The target is a DUF126 domain-containing protein from Actinomycetes.

Target sequence: MVELSGRTVFAGEATADLLVLDAPLSFWGGTDSGGTIVDGHHPQRGVSLTGRVVALPSARGSSSSSSVLAEQIRAGTGPAALVLTEPDAILMLGAWVAAELYGLRLPIVVLTAAEHRLLCARSGPVTVLAGPERATITA

Starting minibinder sequence: RRRKYSLEEVLEKFKEKMEKLLREFFSPEEVEKYVSATIDILRNSEKFRKAVEENPDNIEENLFRSV

Folding the sequences together gives this model.
Amino acid sequence: MVELSGRTVFAGEATADLLVLDAPLSFWGGTDSGGTIVDGHHPQRGVSLTGRVVALPSARGSSSSSSVLAEQIRAGTGPAALVLTEPDAILMLGAWVAAELYGLRLPIVVLTAAEHRLLCARSGPVTVLAGPERATITA
Amino acid sequence: RRRKYSLEEVLEKFKEKMEKLLREFFSPEEVEKYVSATIDILRNSEKFRKAVEENPDNIEENLFRSV
Repeated sequence: MVELSGRTVFAGEATADLLVLDAPLSFWGGTDSGGTIVDGHHPQRGVSLTGRVVALPSARGSSSSSSVLAEQIRAGTGPAALVLTEPDAILMLGAWVAAELYGLRLPIVVLTAAEHRLLCARSGPVTVLAGPERATITA
Repeated sequence: RRRKYSLEEVLEKFKEKMEKLLREFFSPEEVEKYVSATIDILRNSEKFRKAVEENPDNIEENLFRSV
């Protein structure tokens, strides 16, 4: 078991299986509405994000990714949590829109690169507890 | 049903709250850029317009009543 401490960029809680992405992902163009990676150049094309705690090296893409993420949250097809190495304004805005319109929260946490690497070495269930400013991730 | 808000009333409140959210992480220039781009996308989104129309209780509670 490992316990990591991070910075909350969007508060919430989730417990789900970890999915570690091997490459950056743009939600716009790189995923479909069903939460599946569809980018033909992504090494995990065909893998589902749905209901997973997703660790990303970074998010790529346009401002349209905010609306894609918000729609995935509404539809129940998006990730259960996002764990990043730097704040991402577009993902934060997507999560915020879903919270305001639908009352559905997607926790987003930022870890240092070192802590992110420790998380990415794990498998199985991960618990994300993102408070107002600080978050705990237990894997 | 409670008061419905126009799309532009909702977007103005969204802009205000998005700026507050991002200010803790990004420079003022970055905040303006990201919020402005997102608001433009939402203004032109049929799905967003329908979401505003279909969720009046969440809009009232989350945007127009105190946090």

All structures here are predicted, and each outcome comes from comparing modelled interfaces rather than from measurement.

The first variant swaps L to F at position 21, in the binder's first helix, and is predicted to strengthen binding. Leucine lies against target M92 and W96. Phenylalanine keeps both and also reaches target F10, so the larger ring probably fills this hydrophobic patch more fully. Although binder Y34 loses touch with target I90, this variant becomes the working design.

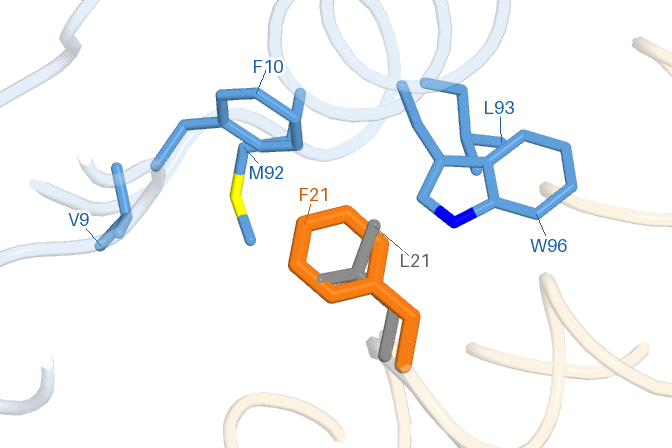
L to F at position 21, with the old side chain gray, the new one orange and target residues, including F10, M92 and W96, blue. In every panel, a dashed line is a polar contact in that particular model; only those that persist from model to model count as bonds in the text.

Swapping I to V at position 41, in the second helix, leaves predicted binding about the same. Both side chains rest against target S63 and S64, which suggests that isoleucine's extra carbon adds little. The working design keeps I41.

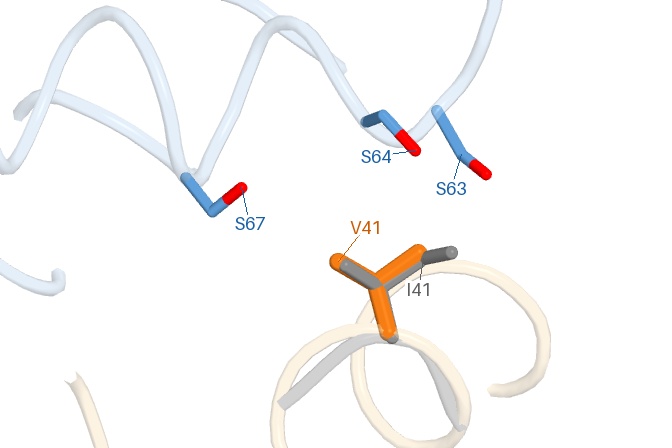
I to V at position 41, beside target S63, S64 and S67.

With T to H at position 38, also in the second helix, the modelled interface deteriorates. Histidine retains threonine's contact with target L93 and adds a hydrogen bond to target S66, while binder I41 loses target S64. The new bond evidently does not offset whatever the imidazole costs here, and T38 stays.

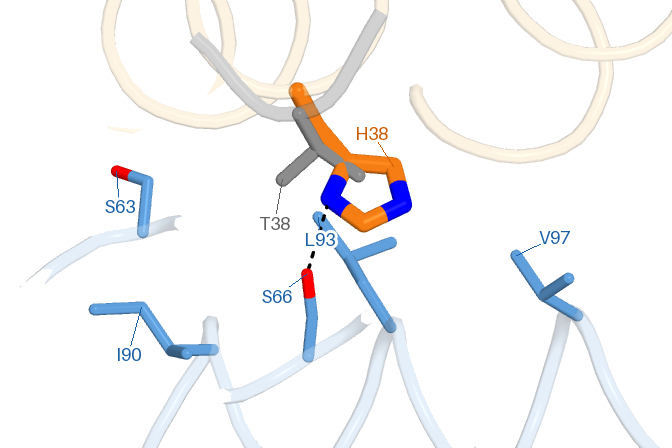
T to H at position 38, with target S63, S66 and L93 nearby.

F to R at position 14, in the first helix, is predicted to weaken binding sharply. Phenylalanine sits among target W96, V97, E100 and L101, whereas the arginine variant cannot be placed reliably on the target. A charged group is probably hard to bury in this largely nonpolar site, even with E100 close by. The swap is dropped.

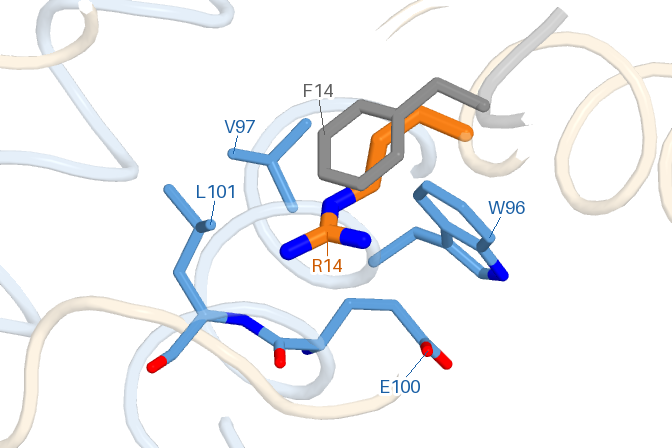
F to R at position 14, laid onto the earlier design's pose beside target W96, V97, E100 and L101.

The swap of K to R at position 4 is computed to be neutral. In this loop near the binder's N terminus, neither basic side chain makes a lasting contact with the target, so there is little for the exchange to alter. K4 remains.

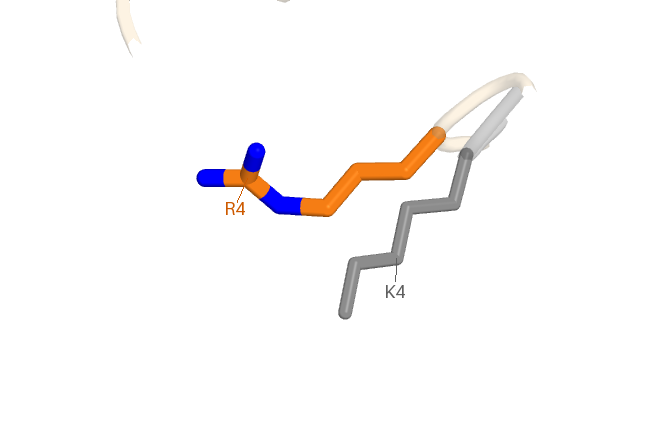
K to R at position 4, with no target residue close enough to draw.

Changing E to P at position 24, late in the first helix, makes no appreciable difference to the modelled interface. Either residue forms a backbone hydrogen bond to target R7, an interaction that does not appear to need the glutamate side chain. The working design retains E24.

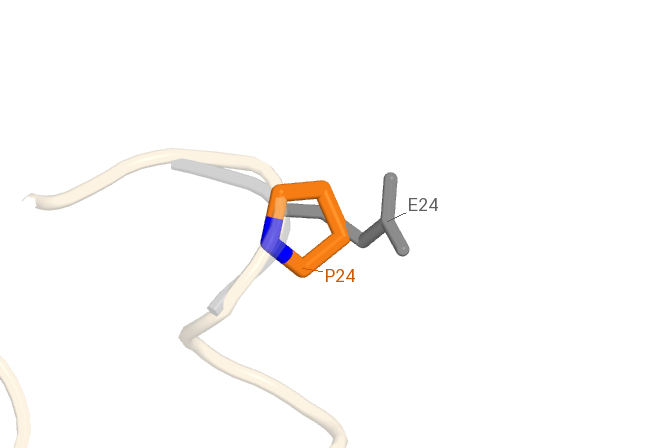
E to P at position 24, with no target residue within drawing range.

In the fourth helix, N to I at position 58 has little effect on predicted binding. Asparagine touches target L101 and hydrogen-bonds to its backbone. Isoleucine cannot make that bond, but it lies against both L101 and target Y102. The polar loss and nonpolar gain may roughly cancel, and N58 is kept.

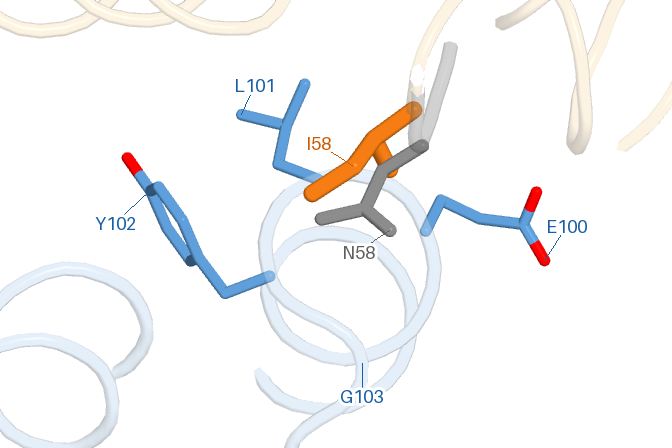
N to I at position 58, near target E100, L101, Y102 and G103.

F to L at position 14 is computed to be unfavorable. Leucine still meets target W96 but gives up the ring's contacts with V97, E100 and L101, and binder L22 separates from target M92. Hydrophobic character alone seems insufficient, perhaps because a short, branched side chain fits this site poorly. The swap is not adopted.

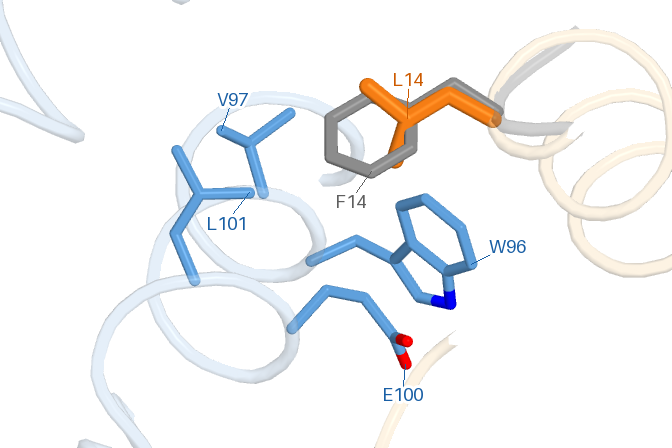
F to L at position 14, facing target W96, V97, E100 and L101.

With F to M at position 14, the modelled interface improves. Methionine holds target W96 and V97 while giving up E100 and L101, and binder Y34 regains target I90. Since methionine touches less of the target than phenylalanine, the gain may lie in fit: its flexible, unbranched chain could settle more comfortably than a rigid ring, reach farther than leucine and avoid arginine's charge. M14 joins F21 in the working design.

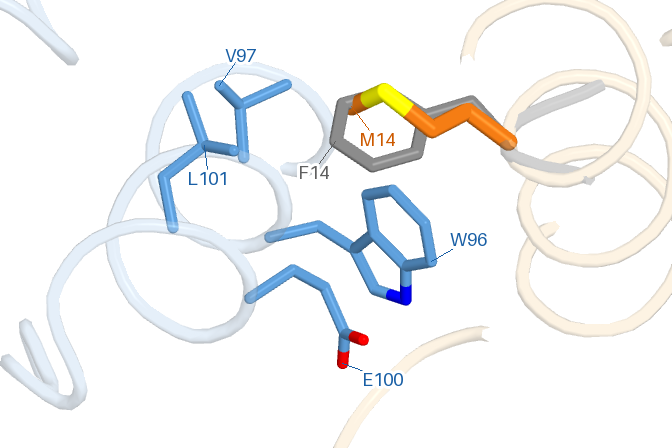
F to M at position 14, facing target W96, V97, E100 and L101.

A variant with Y to H at position 34, in the second helix, is predicted to bind about as well as the working design. Tyrosine covers target A89 and I90, while histidine reaches only A89. Elsewhere, the backbone bond from binder E24 to target R7, which has faded in the working design, reappears. Y34 is retained.

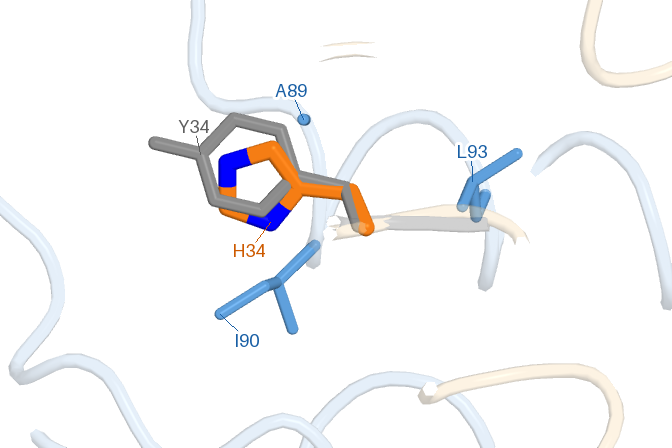
Y to H at position 34, alongside target A89, I90 and L93.

E to P at position 24, now tried with M14 present, is again computed to be neutral. In this comparison glutamate and proline each only graze target R7, which supports the view that this side chain contributes little to the interface. E24 stays.

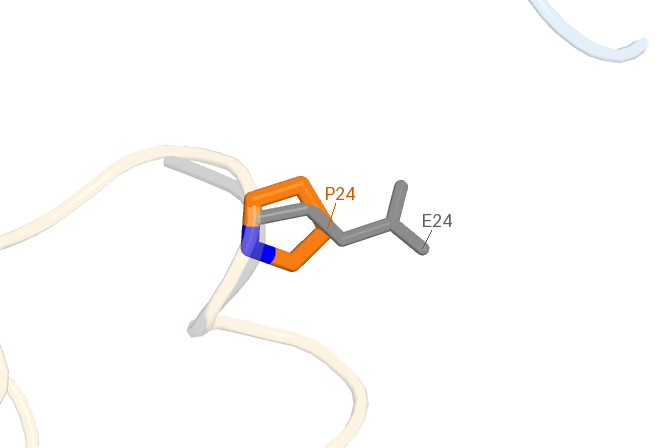
E to P at position 24, with no target residue near enough to show.

Predicted binding holds steady after swapping T to E at position 38. Glutamate preserves the contact with target L93 and hydrogen-bonds to target S66, and binder E24 recovers its bond to target R7. Against this, binder Y34, I41 and N55 lose target I90, S64 and Y102, respectively. The gains and losses may balance, and the swap is set aside.

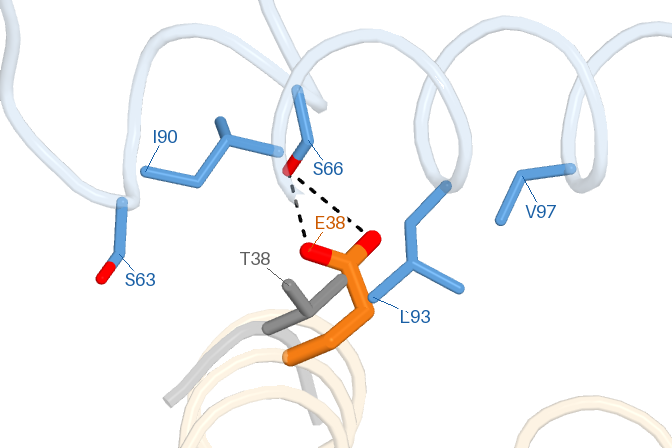
T to E at position 38, among target S63, S66, I90 and L93.

Y to I at position 34 leaves the modelled interface about as good as before. Like histidine, isoleucine keeps target A89 and loses I90, so neither an aromatic ring nor the I90 contact looks essential. The working design is unchanged.

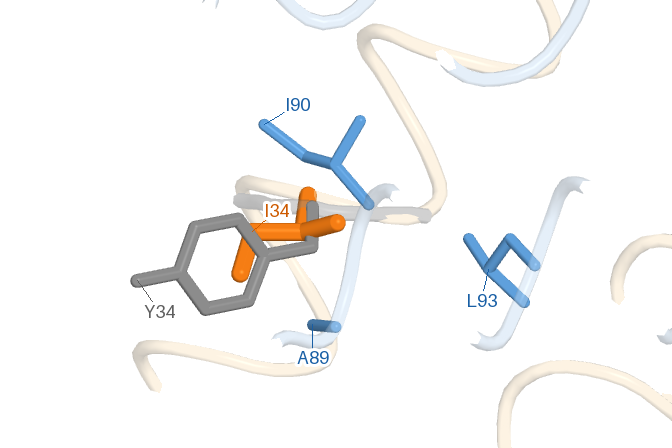
Y to I at position 34, alongside target A89, I90 and L93.

Swapping T to Y at position 38 is computed to be neither favorable nor unfavorable. Tyrosine extends beyond target L93 to S66, S67 and V97, hydrogen-bonding to both the backbone and side chain of S67, and binder E24 regains its bond to target R7. However, binder M14, I41 and K47 lose target V97, S64 and E71, respectively. The ring may win its contacts at the expense of other residues, and T38 stays. The contacts do not explain why tyrosine and glutamate are tolerated here when histidine, tried before M14 was adopted, is not.

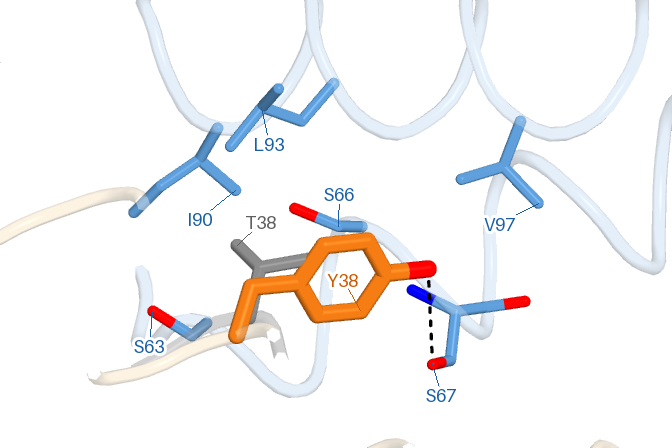
T to Y at position 38, among target S66, S67, L93 and V97.

With M to R at position 18, in the first helix, the modelled interface deteriorates severely. Methionine nestles against target L93 and W96, but with arginine no dependable bound arrangement emerges. The likely difficulty is a longer, charged side chain in a snug hydrophobic site. The working design keeps M18.

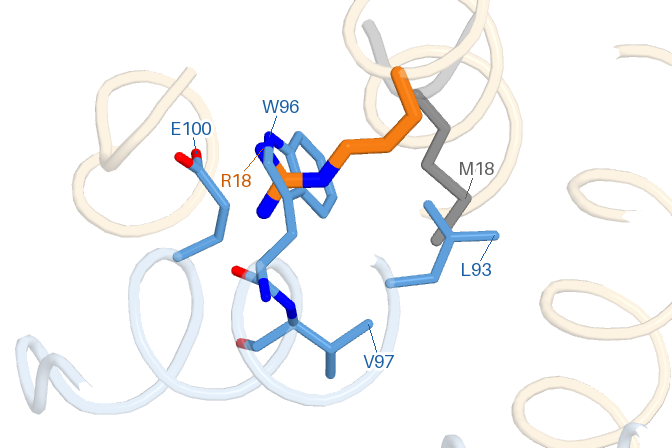
M to R at position 18, laid onto the earlier design's pose near target L93, W96, V97 and E100.

M to W at position 18 is predicted to weaken binding greatly. Tryptophan keeps target L93 and W96 and adds M92. Binder K17 also gains a salt bridge to target E100, binder F21 reaches target V9, and binder E24 bonds to target R7. Yet binder M14 loses target V97, and binder L22 loses target A89 and M92. The bulky indole plausibly disrupts the central packing, a cost that gains toward the rim cannot repay. The swap is discarded.

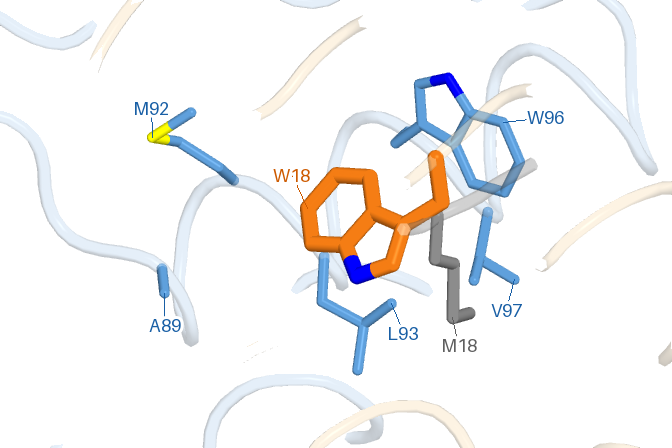
M to W at position 18, against target A89, M92, L93, W96 and V97.

The best design overall carries L to F at position 21 and F to M at position 14. It is predicted to bind more strongly than the starting minibinder, and its interface is modelled with confidence.

Final sequence: RRRKYSLEEVLEKMKEKMEKFLREFFSPEEVEKYVSATIDILRNSEKFRKAVEENPDNIEENLFRSV

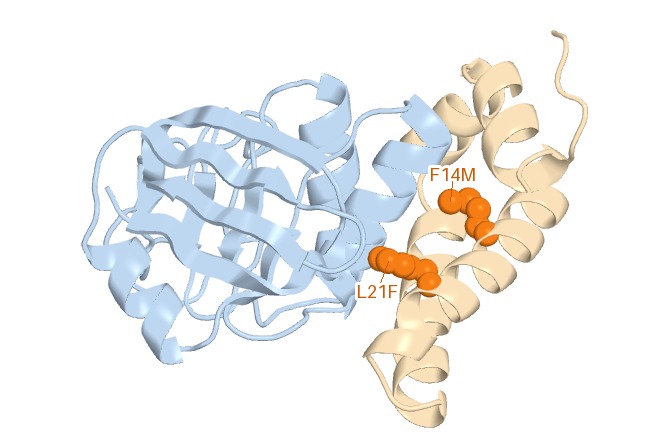
The whole final complex, with the target pale blue, the binder pale orange and the changed side chains, M14 and F21, as orange spheres.

The predictions favor a closely fitted hydrophobic face on the binder's first helix, set against target M92, L93, W96 and V97. Binder position 14 does best with flexible methionine, ahead of phenylalanine and then leucine. Position 18 favors methionine over both alternatives tried, and position 21 benefits from an aromatic ring that reaches target F10. Binder L22, F25 and F26 extend this face toward target V9, P87 and A89, while binder F48, I59 and L63 cover the area around target L101 and W96, though none of these binder residues is tested by a swap.

Binder positions 4, 24, 34, 41 and 58 tolerate the swaps tried without predicted gain, and threonine suffices at position 38, where added hydrogen bonds to the target's serines bring no net benefit. The choices to avoid are arginine at 14 or 18, tryptophan at 18, leucine at 14 and histidine at 38. On this target, the predictions reward nonpolar side chains of suitable size and shape at the center more than a larger number of contacts.